Editing a minibinder against bacterial ribosomal protein uS9

The surface that the binder covered on uS9, a protein of the bacterial small ribosomal subunit, ran from a set of strands across the neighbouring helices and out to the C-terminal tail. It was rich in arginine and lysine, with hydrophobic side chains lying between the charges.

Target sequence: MAVQYYEGIGRRKCATARVRILSGSGNFIVNDKNLGDYFTRFGDQETILAPFDATGETRSQYDVSVLVNGGGVTGQTDAVQLGLARAFVKMNSDYISVLRKAKLVTRDPRVKERKKPGLKRARKAPTYTKR

Starting binder, 90 residues: PPPGFLNEEEDIRQDTIELGEVVLQKVRESKDADKAREYILFFFEQAEEDIEDEAAAMGVSGYDSPEEFLENMSYEDLLAFFEDFLELAQ

Modelled complex:
């Protein structure tokens, strides 16, 4: 039987973070380092842990593992935060409201060139236009 | 250990679709336009630009924001829109 975990993937700027939450004892590992050893800037840990504060979940009851790459330090902290928030919603969808109100799931405002996953299939004519 | 990290973009897309399915279930359970709108806005507010491109492929245009677009939809229209969106996104 595989261990139950919830995964959220967040991307901010050029950084991508894969965040997994499982029942545990409070370990928070980022790229094989403790959270505080990987993210050392003032405020980084508070930014990353904000989803725990918003949801009211107790950090000591979970183990979190993060694989993060790309971008700079600010992009990586934002990506981890988003991935954690997305994982929490998969764990308990009642968290949608609190996470939205806390603005922990905001979009990256950067201009993006092209990524067109919807081009895989064309199934319907356009139906929703402001007039 | 997680298998299948062969394509980061596909993994992100699948993660977003899974999140959308969770949101769709909340929309179905809500049976209320205001709650359904909140849940759909949550999804689009965290979506990357490619989600907006998929909405445009459905003909969503001429709005300044997802909130403006969704503002006057009935519950039934909100549900149908989001069901259609997720079907096309797959």
């Amino acid at each position: 039987m595989a261990v139950q975990y919830y995964e959220g993937i967040g991307r901010r700027k050029c950084a991508t973070a894969r965040v997994r939450i499982l029942s545990g004892s409070g370990n928070f590992i980022v790229n094989d380092k403790n959270l505080g050893d990987y993210f050392t800037r003032f405020g980084d840990q508070e930014t990353i842990l904000a989803p725990f504060d918003a949801t009211g979940e107790t950090r000591s009851q979970y183990d979190v593992s993060v694989l993060v790459n790309g971008g700079g330090v600010t992009g990586q902290t934002d990506a981890v935060q988003l991935g954690l928030a997305r994982a929490f919603v998969k764990m308990n969808s009642d968290y949608i409201s609190v996470l939205r109100k806390a603005k922990l799931v905001t979009r990256d405002p950067r201009v993006k060139e092209r990524k067109k996953p919807g081009l895989k299939r064309a199934r319907k004519a356009p139906t929703y236009t402001k007039r | 250990p997680p298998p299948g990290f062969l394509n980061e973009e596909e993994d992100i897309r699948q993660d977003t679709i899974e999140l959308g399915e969770v949101v769709l279930q909340k929309v179905r359970e809500s049976k209320d336009a205001d709650k359904a709108r909140e849940y759909i806005l949550f999804f689009f507010e965290q979506a990357e630009e490619d989600i907006e491109d998929e909405a445009a492929a459905m003909g969503v245009s001429g709005y300044d924001s997802p909130e403006e677009f969704l503002e006057n939809m009935s519950y039934e229209d909100l549900l149908a829109f989001f069901e259609d969106f997720l079907e096309l996104a797959q």

Helix 1 of the binder paired E9, D11, D15 and E18 with the target's basic residues, while its I12 packed against target I9 and R11, and its L19 against target R86 and V89. From helix 2, F42 lay among target V89, I96, R100 and V105, and E45 formed a salt bridge with target R100. Every structure and binding outcome here was computed, not measured. A script chose the edits, and each trial was compared with the incumbent, the best design up to that point.

In trial 1, the predicted effect of S61A and G62E on binding was neutral. Neither loop position had a lasting contact with the target before or after the edits. The binder settled somewhat differently, but the starting design remained the incumbent.

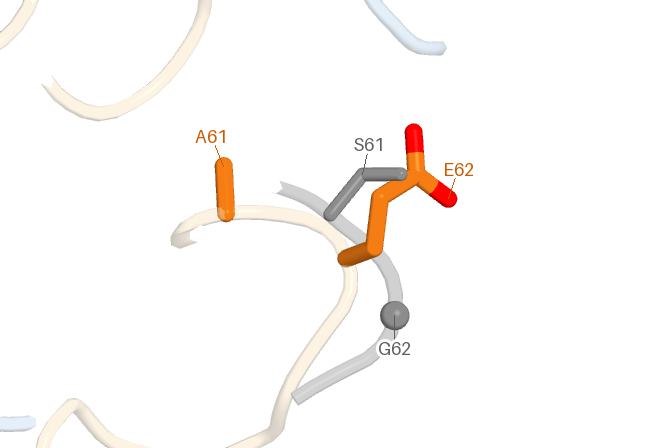
S61A and G62E, with old side chains gray and new ones orange; target residues, blue in the close-ups, are too distant to appear here. Here and below, any dashes link polar atoms that lie close in one sampled model; the text follows the consensus of the predictions, so the two can differ.

The verdict on M58I and V60L, in trial 2, was that predicted binding was essentially unaffected. In helix 2, isoleucine grazed target P126 and Y128 where methionine had grazed only Y128, and loop position 60 stayed unengaged. The pose moved, and binder E45 lost its packing against target R100.

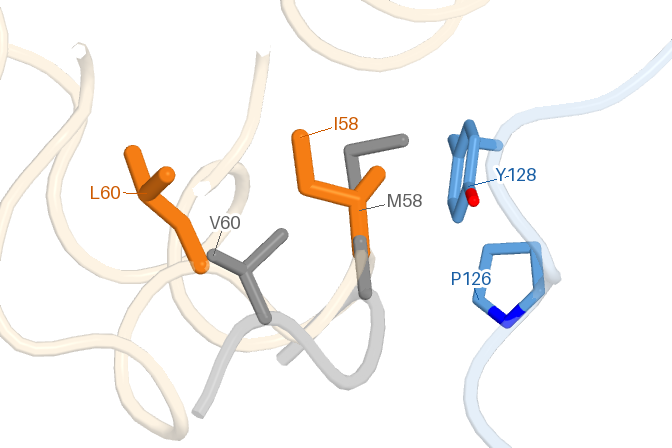
M58I and V60L, with target P126 and Y128.

Trial 3 introduced G59Q and L88Y, whose computed effect on binding was neutral. The new loop glutamine reached target L119, while position 88 in helix 4 found no steady partner. Packing between binder E45 and target R100 was again lost, possibly offsetting the added contact.

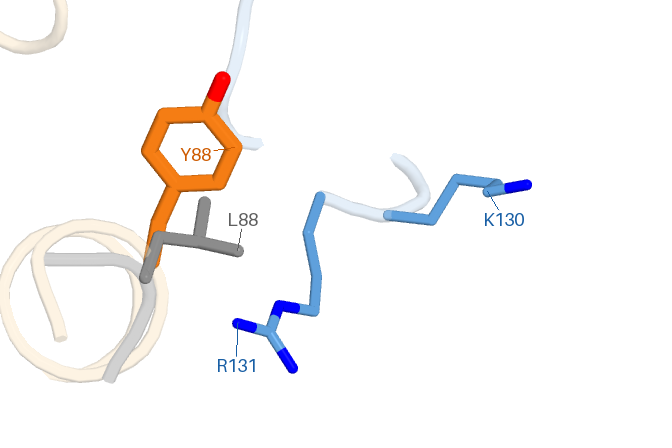
L88Y, with target K130 and R131.

For trial 4, the model estimated that L19P and E52D greatly diminished binding. The variant could not be placed reliably on the target. L19 had rested against target R86 and V89, whereas E52 in helix 2 had no stable contact. Proline lacks the backbone amide hydrogen that a helix needs, so it probably distorted helix 1 as well as removing the leucine's packing, although the edits were not separated.

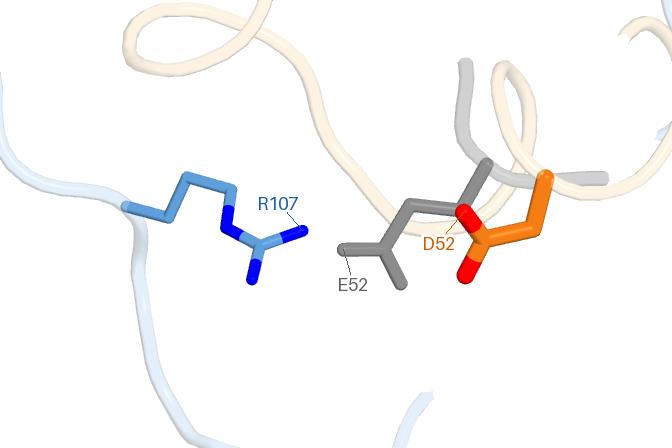
E52D, overlaid on the incumbent's pose, with target R107.

Trial 5 tested D11N and E52S, and predicted affinity was maintained. In a shifted pose, asparagine gave up the salt bridge from D11 to target R18 and only brushed target I9, while position 52 still had no partner. That salt bridge therefore seemed dispensable in this setting.

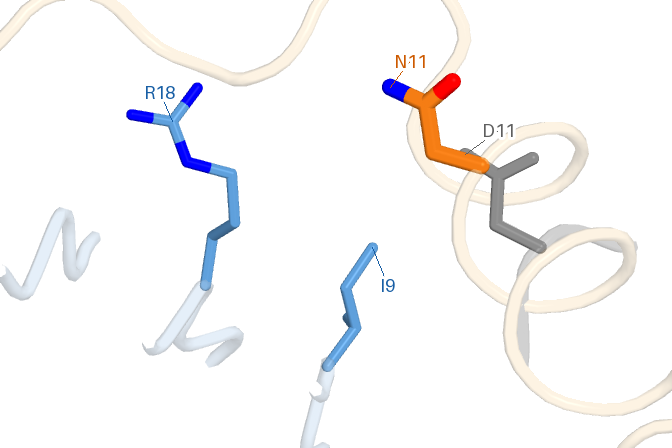
D11N, with target I9 and R18.

With V23E and E45K built into the binder in trial 6, the target was predicted to find it a far looser partner. No dependable pose emerged. E45 had held target R100 by packing and a salt bridge, and had made a backbone hydrogen bond with target R107, so lysine would plausibly be repelled there. V23 in helix 1 had only skimmed target I96, but a charge beside that hydrophobic residue could also have been costly.

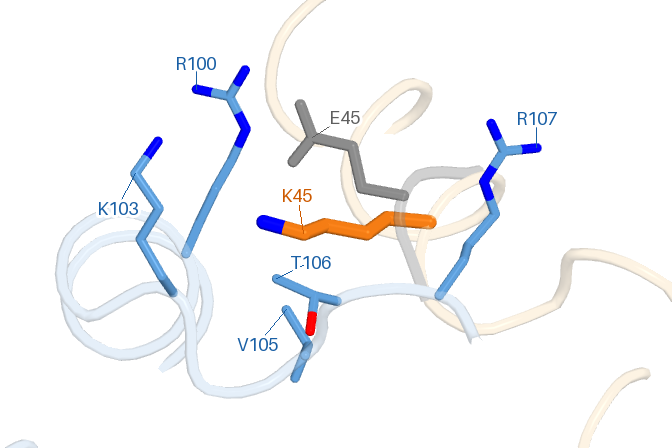
E45K, overlaid on the incumbent's pose, with target R100, K103, V105, T106 and R107.

In trial 7, the modelled effect of V22S and E45Y on binding was detrimental. Tyrosine leaned on target P109 in place of the glutamate's contacts with target R100 and R107, and the smaller serine in helix 1 no longer packed against target S93. As the pose moved, binder E8 left target T16, binder E38 lost its hydrogen bond to target S97, and binder Q46 rearranged its contacts. Together with trial 6, this suggested that position 45 favored an acid, though neither trial changed it alone.

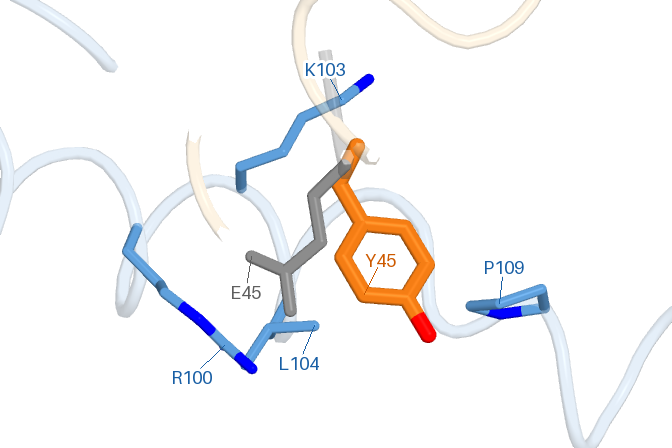
E45Y, with target R100, K103, L104 and P109.

For D15A and L88Q, in trial 8, the result was poorer predicted binding. Despite lying near the like charge of target E7, D15 had formed salt bridges with target R86 and K90 and a hydrogen bond to the backbone of target I9. Alanine kept only the packing against I9, and the shifted binder also lost its T16 hydrogen bond to target R86. Since position 88 remained out of contact, the missing carboxylate was the likelier cause.

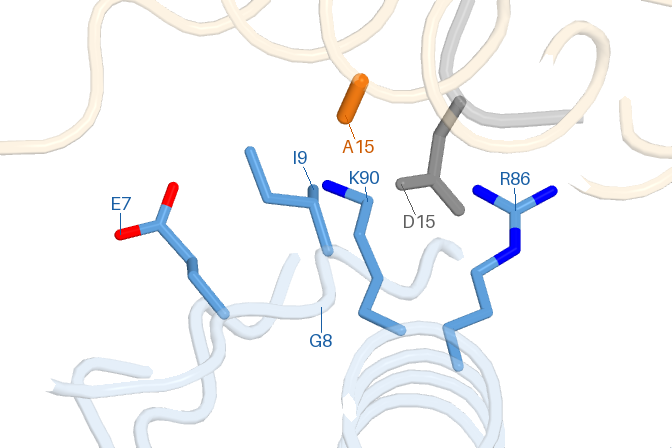
D15A, with target E7, G8, I9, R86 and K90.

Trial 9 brought in K26L and D50I, which were computed to be neutral for binding. Leucine in helix 1 still lay against target S93 but could not keep the salt bridge to target D94, and position 50 in helix 2 had no steady partner. In the altered pose, binder E38 traded target S97 for R100 and binder D84 hydrogen-bonded to target Y128, while binder V22 and Y39 lost their packing. Gains and losses apparently balanced.

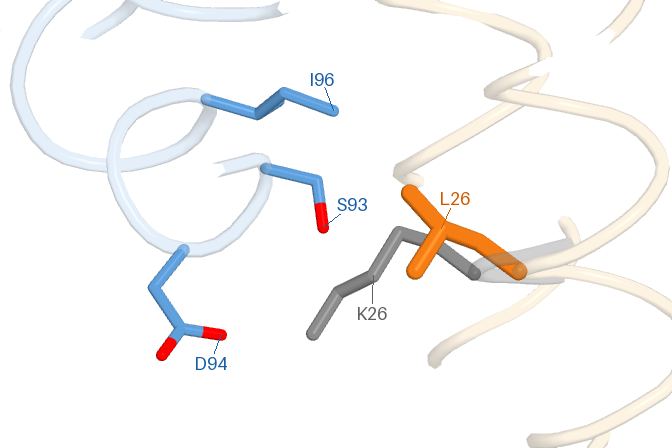
K26L, with target S93, D94 and I96.

In trial 10, the model estimated that L6E and S61A boosted binding, and both were carried into a new incumbent. The edited loop residues explained little: E6 made no lasting contact, and A61 only glanced off target K115. Binder F5, however, gained packing against target V68, while binder E45 lost its packing against target R100. The glutamate may have helped position the neighbouring F5, or suited the target's positive charge, but its contribution was not isolated.

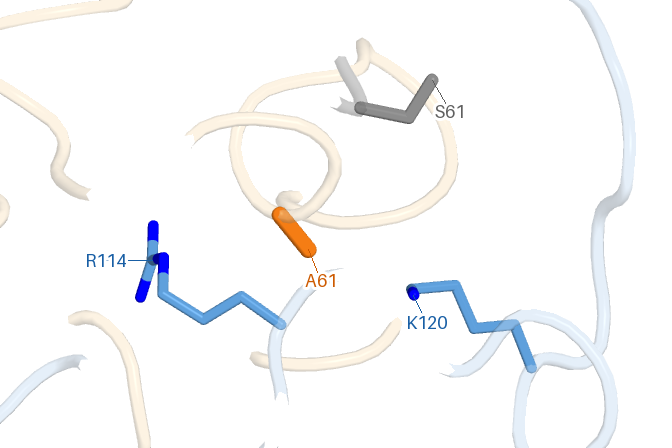
S61A, with target R114 and K120.

Trial 11 examined L41F and E68Q, and expected affinity stayed about level. The pose shifted, and the bulkier phenylalanine in helix 2 only grazed target R100, against which leucine had packed. Glutamine in helix 3 lost a faint contact with target K130. Neither original contact appeared decisive.

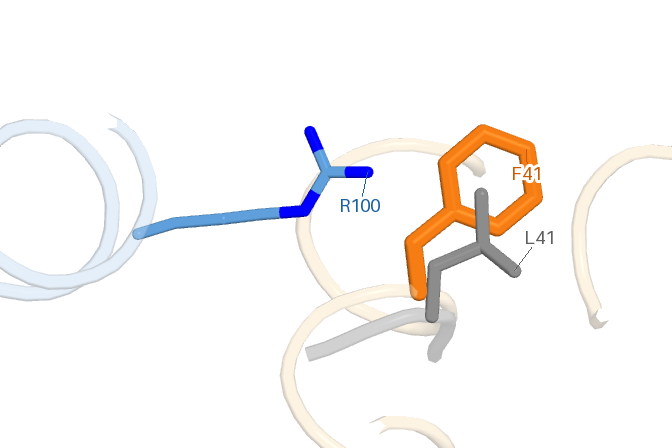
L41F, with target R100.

Given D77E and D84E in trial 12, the binder was predicted to be an essentially unchanged partner. Both edits lengthened an acid in helix 4 without altering its charge. E84 kept the hydrogen bond to target Y128 and added packing against target P126, while position 77 moved its marginal contact from target R131 to Y128.

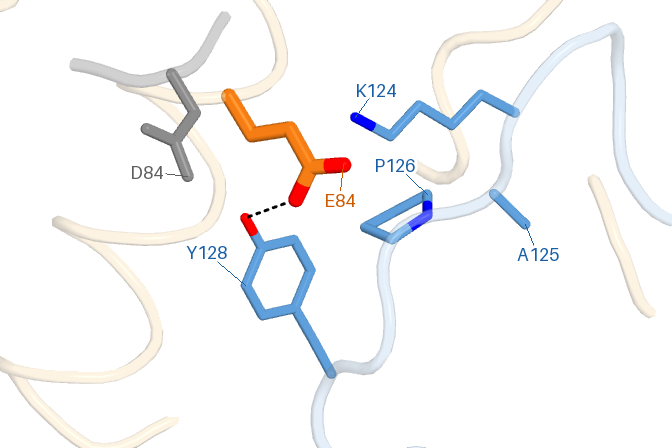
D84E, with target K124, A125, P126 and Y128.

In trial 13, the predicted effect of F5V and K26R on binding was detrimental. F5, in the N-terminal loop, had covered target T16, L67, V68 and N69, and valine held none of them. Arginine preserved the salt bridge to target D94 and added hydrogen bonds to target S93, which made the lost ring the more probable cause. The shifted binder gained salt bridges from E49 to target R107 and from D50 to target R11, but lost that between its E8 and R11.

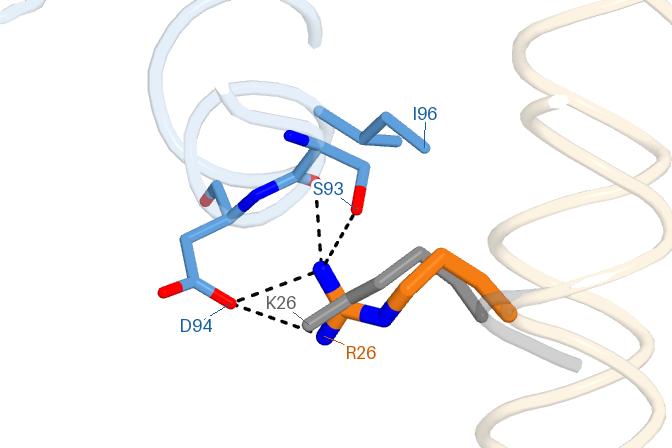
K26R, with target S93, D94 and I96.

The upshot of E18Q and S65Q, in trial 14, was little change in modelled binding. Glutamine at position 18 replaced the packing and salt bridge with target K90 by a hydrogen bond, and loop residue Q65 just reached target R107 as the pose moved. A neutral polar group seemed adequate at position 18.

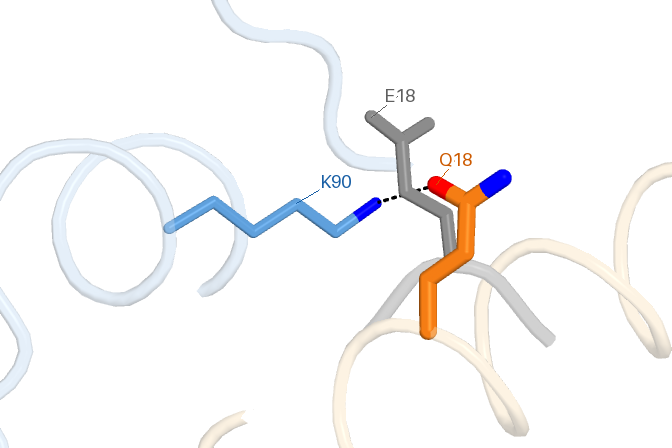
E18Q, with target K90.

Trial 15 introduced G62E and A89L, whose computed effect on binding was favorable, and both joined the incumbent. Neither the loop glutamate nor the helix 4 leucine engaged the target steadily, so their own contacts did not explain the gain. Elsewhere, binder E49 acquired packing and a salt bridge with target R12 and a hydrogen bond to the backbone of target K13, which suggested an indirect effect.

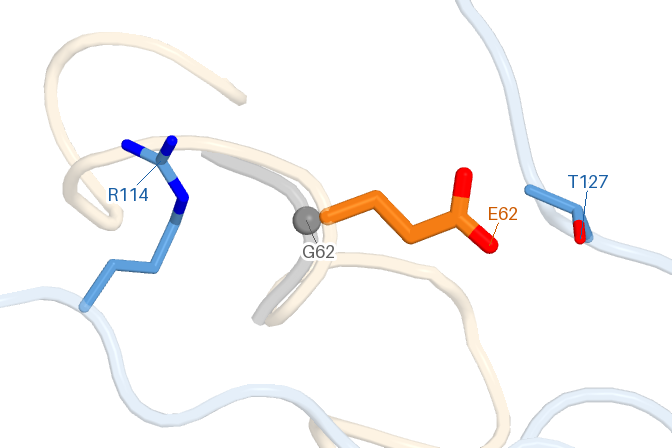
G62E, with target R114 and T127.

For trial 16, the model estimated that F5K and K35L diminished binding. Lysine, like valine before it, failed to hold the strand surface that F5 had covered. In the shifted pose, binder P2 and G4 also let go of target N69 and R18, and binder M73 left target Y128. K35 in helix 2 had only a slight contact with target S97 to lose, so the result again pointed to F5 as an anchor for its loop.

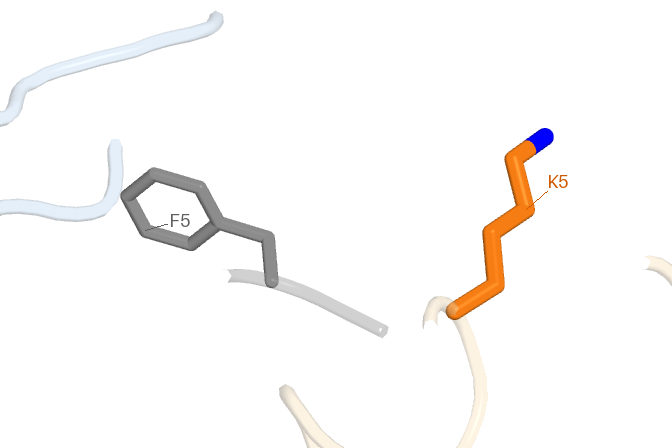
F5K, with no target residue near enough to be drawn.

Trial 17 tested E38D and F42L, and predicted affinity was maintained, leaving the incumbent in place. Aspartate exchanged a hydrogen bond to target S97 for a salt bridge with target R100. Leucine no longer reached target V89 but kept target I96 and R100, and binder Q46 gained contacts with target L82 and R86. A smaller hydrophobic residue thus seemed tolerable at position 42, at least alongside E38D.

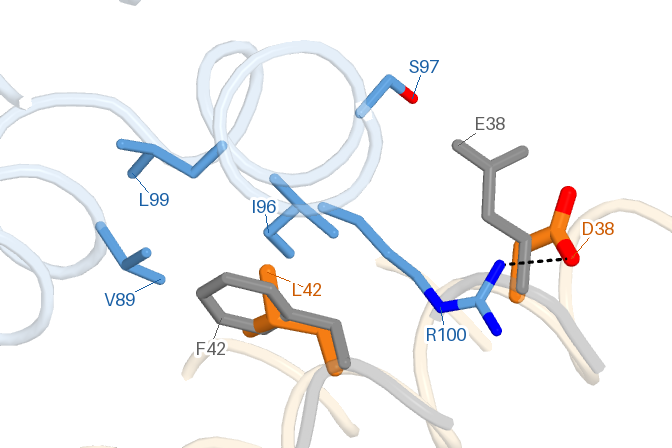
F42L and E38D, with target V89, I96, S97, L99 and R100.

The best design overall came from trial 15 and carried L6E, S61A, G62E and A89L. It was predicted to bind far better than the start, with a confidently modelled interface. S61A and G62E together had been neutral in trial 1, so the gain seemed to depend on L6E, A89L or the way the edits combined.

Final binder: PPPGFENEEEDIRQDTIELGEVVLQKVRESKDADKAREYILFFFEQAEEDIEDEAAAMGVAEYDSPEEFLENMSYEDLLAFFEDFLELLQ

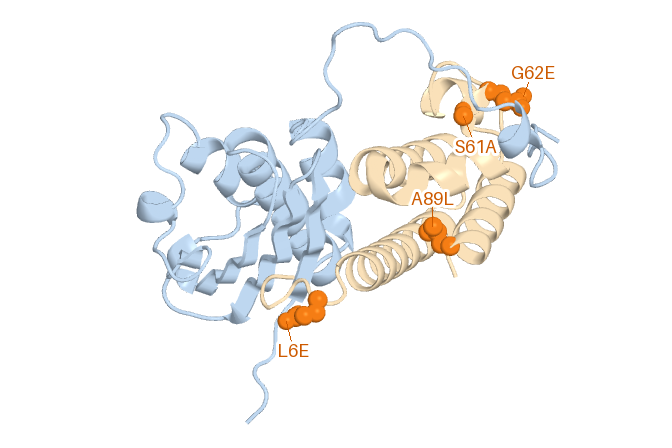
The final complex, with the target pale blue, the binder pale orange and side chains that differ from the start as orange spheres.

Taken together, the predictions favored an acidic binder with hydrophobic anchors. The positions that appeared to carry the interface were F5, an aromatic ring on the target's strands; D15, a carboxylate between target R86 and K90; L19, a helix-compatible hydrophobic residue against target R86 and V89; and E45, an acid facing target R100. Each assignment was inferred from paired edits. In the final model, binder I12 and F42 added hydrophobic packing, binder E48, E49 and D50 met further target arginines, and binder M58, F69, M73 and F81 gathered around target Y128.

The predictions tolerated the loss of salt bridges at binder positions 11, 18 and 26. They disfavored variants that removed the ring at 5 or the acid at 15 or 45, and most strongly those carrying proline at 19, or lysine at 45 together with glutamate at 23. The favored designs left the anchors intact and changed residues outside the main contacts, each time adding negative charge to a binder that faced a basic surface.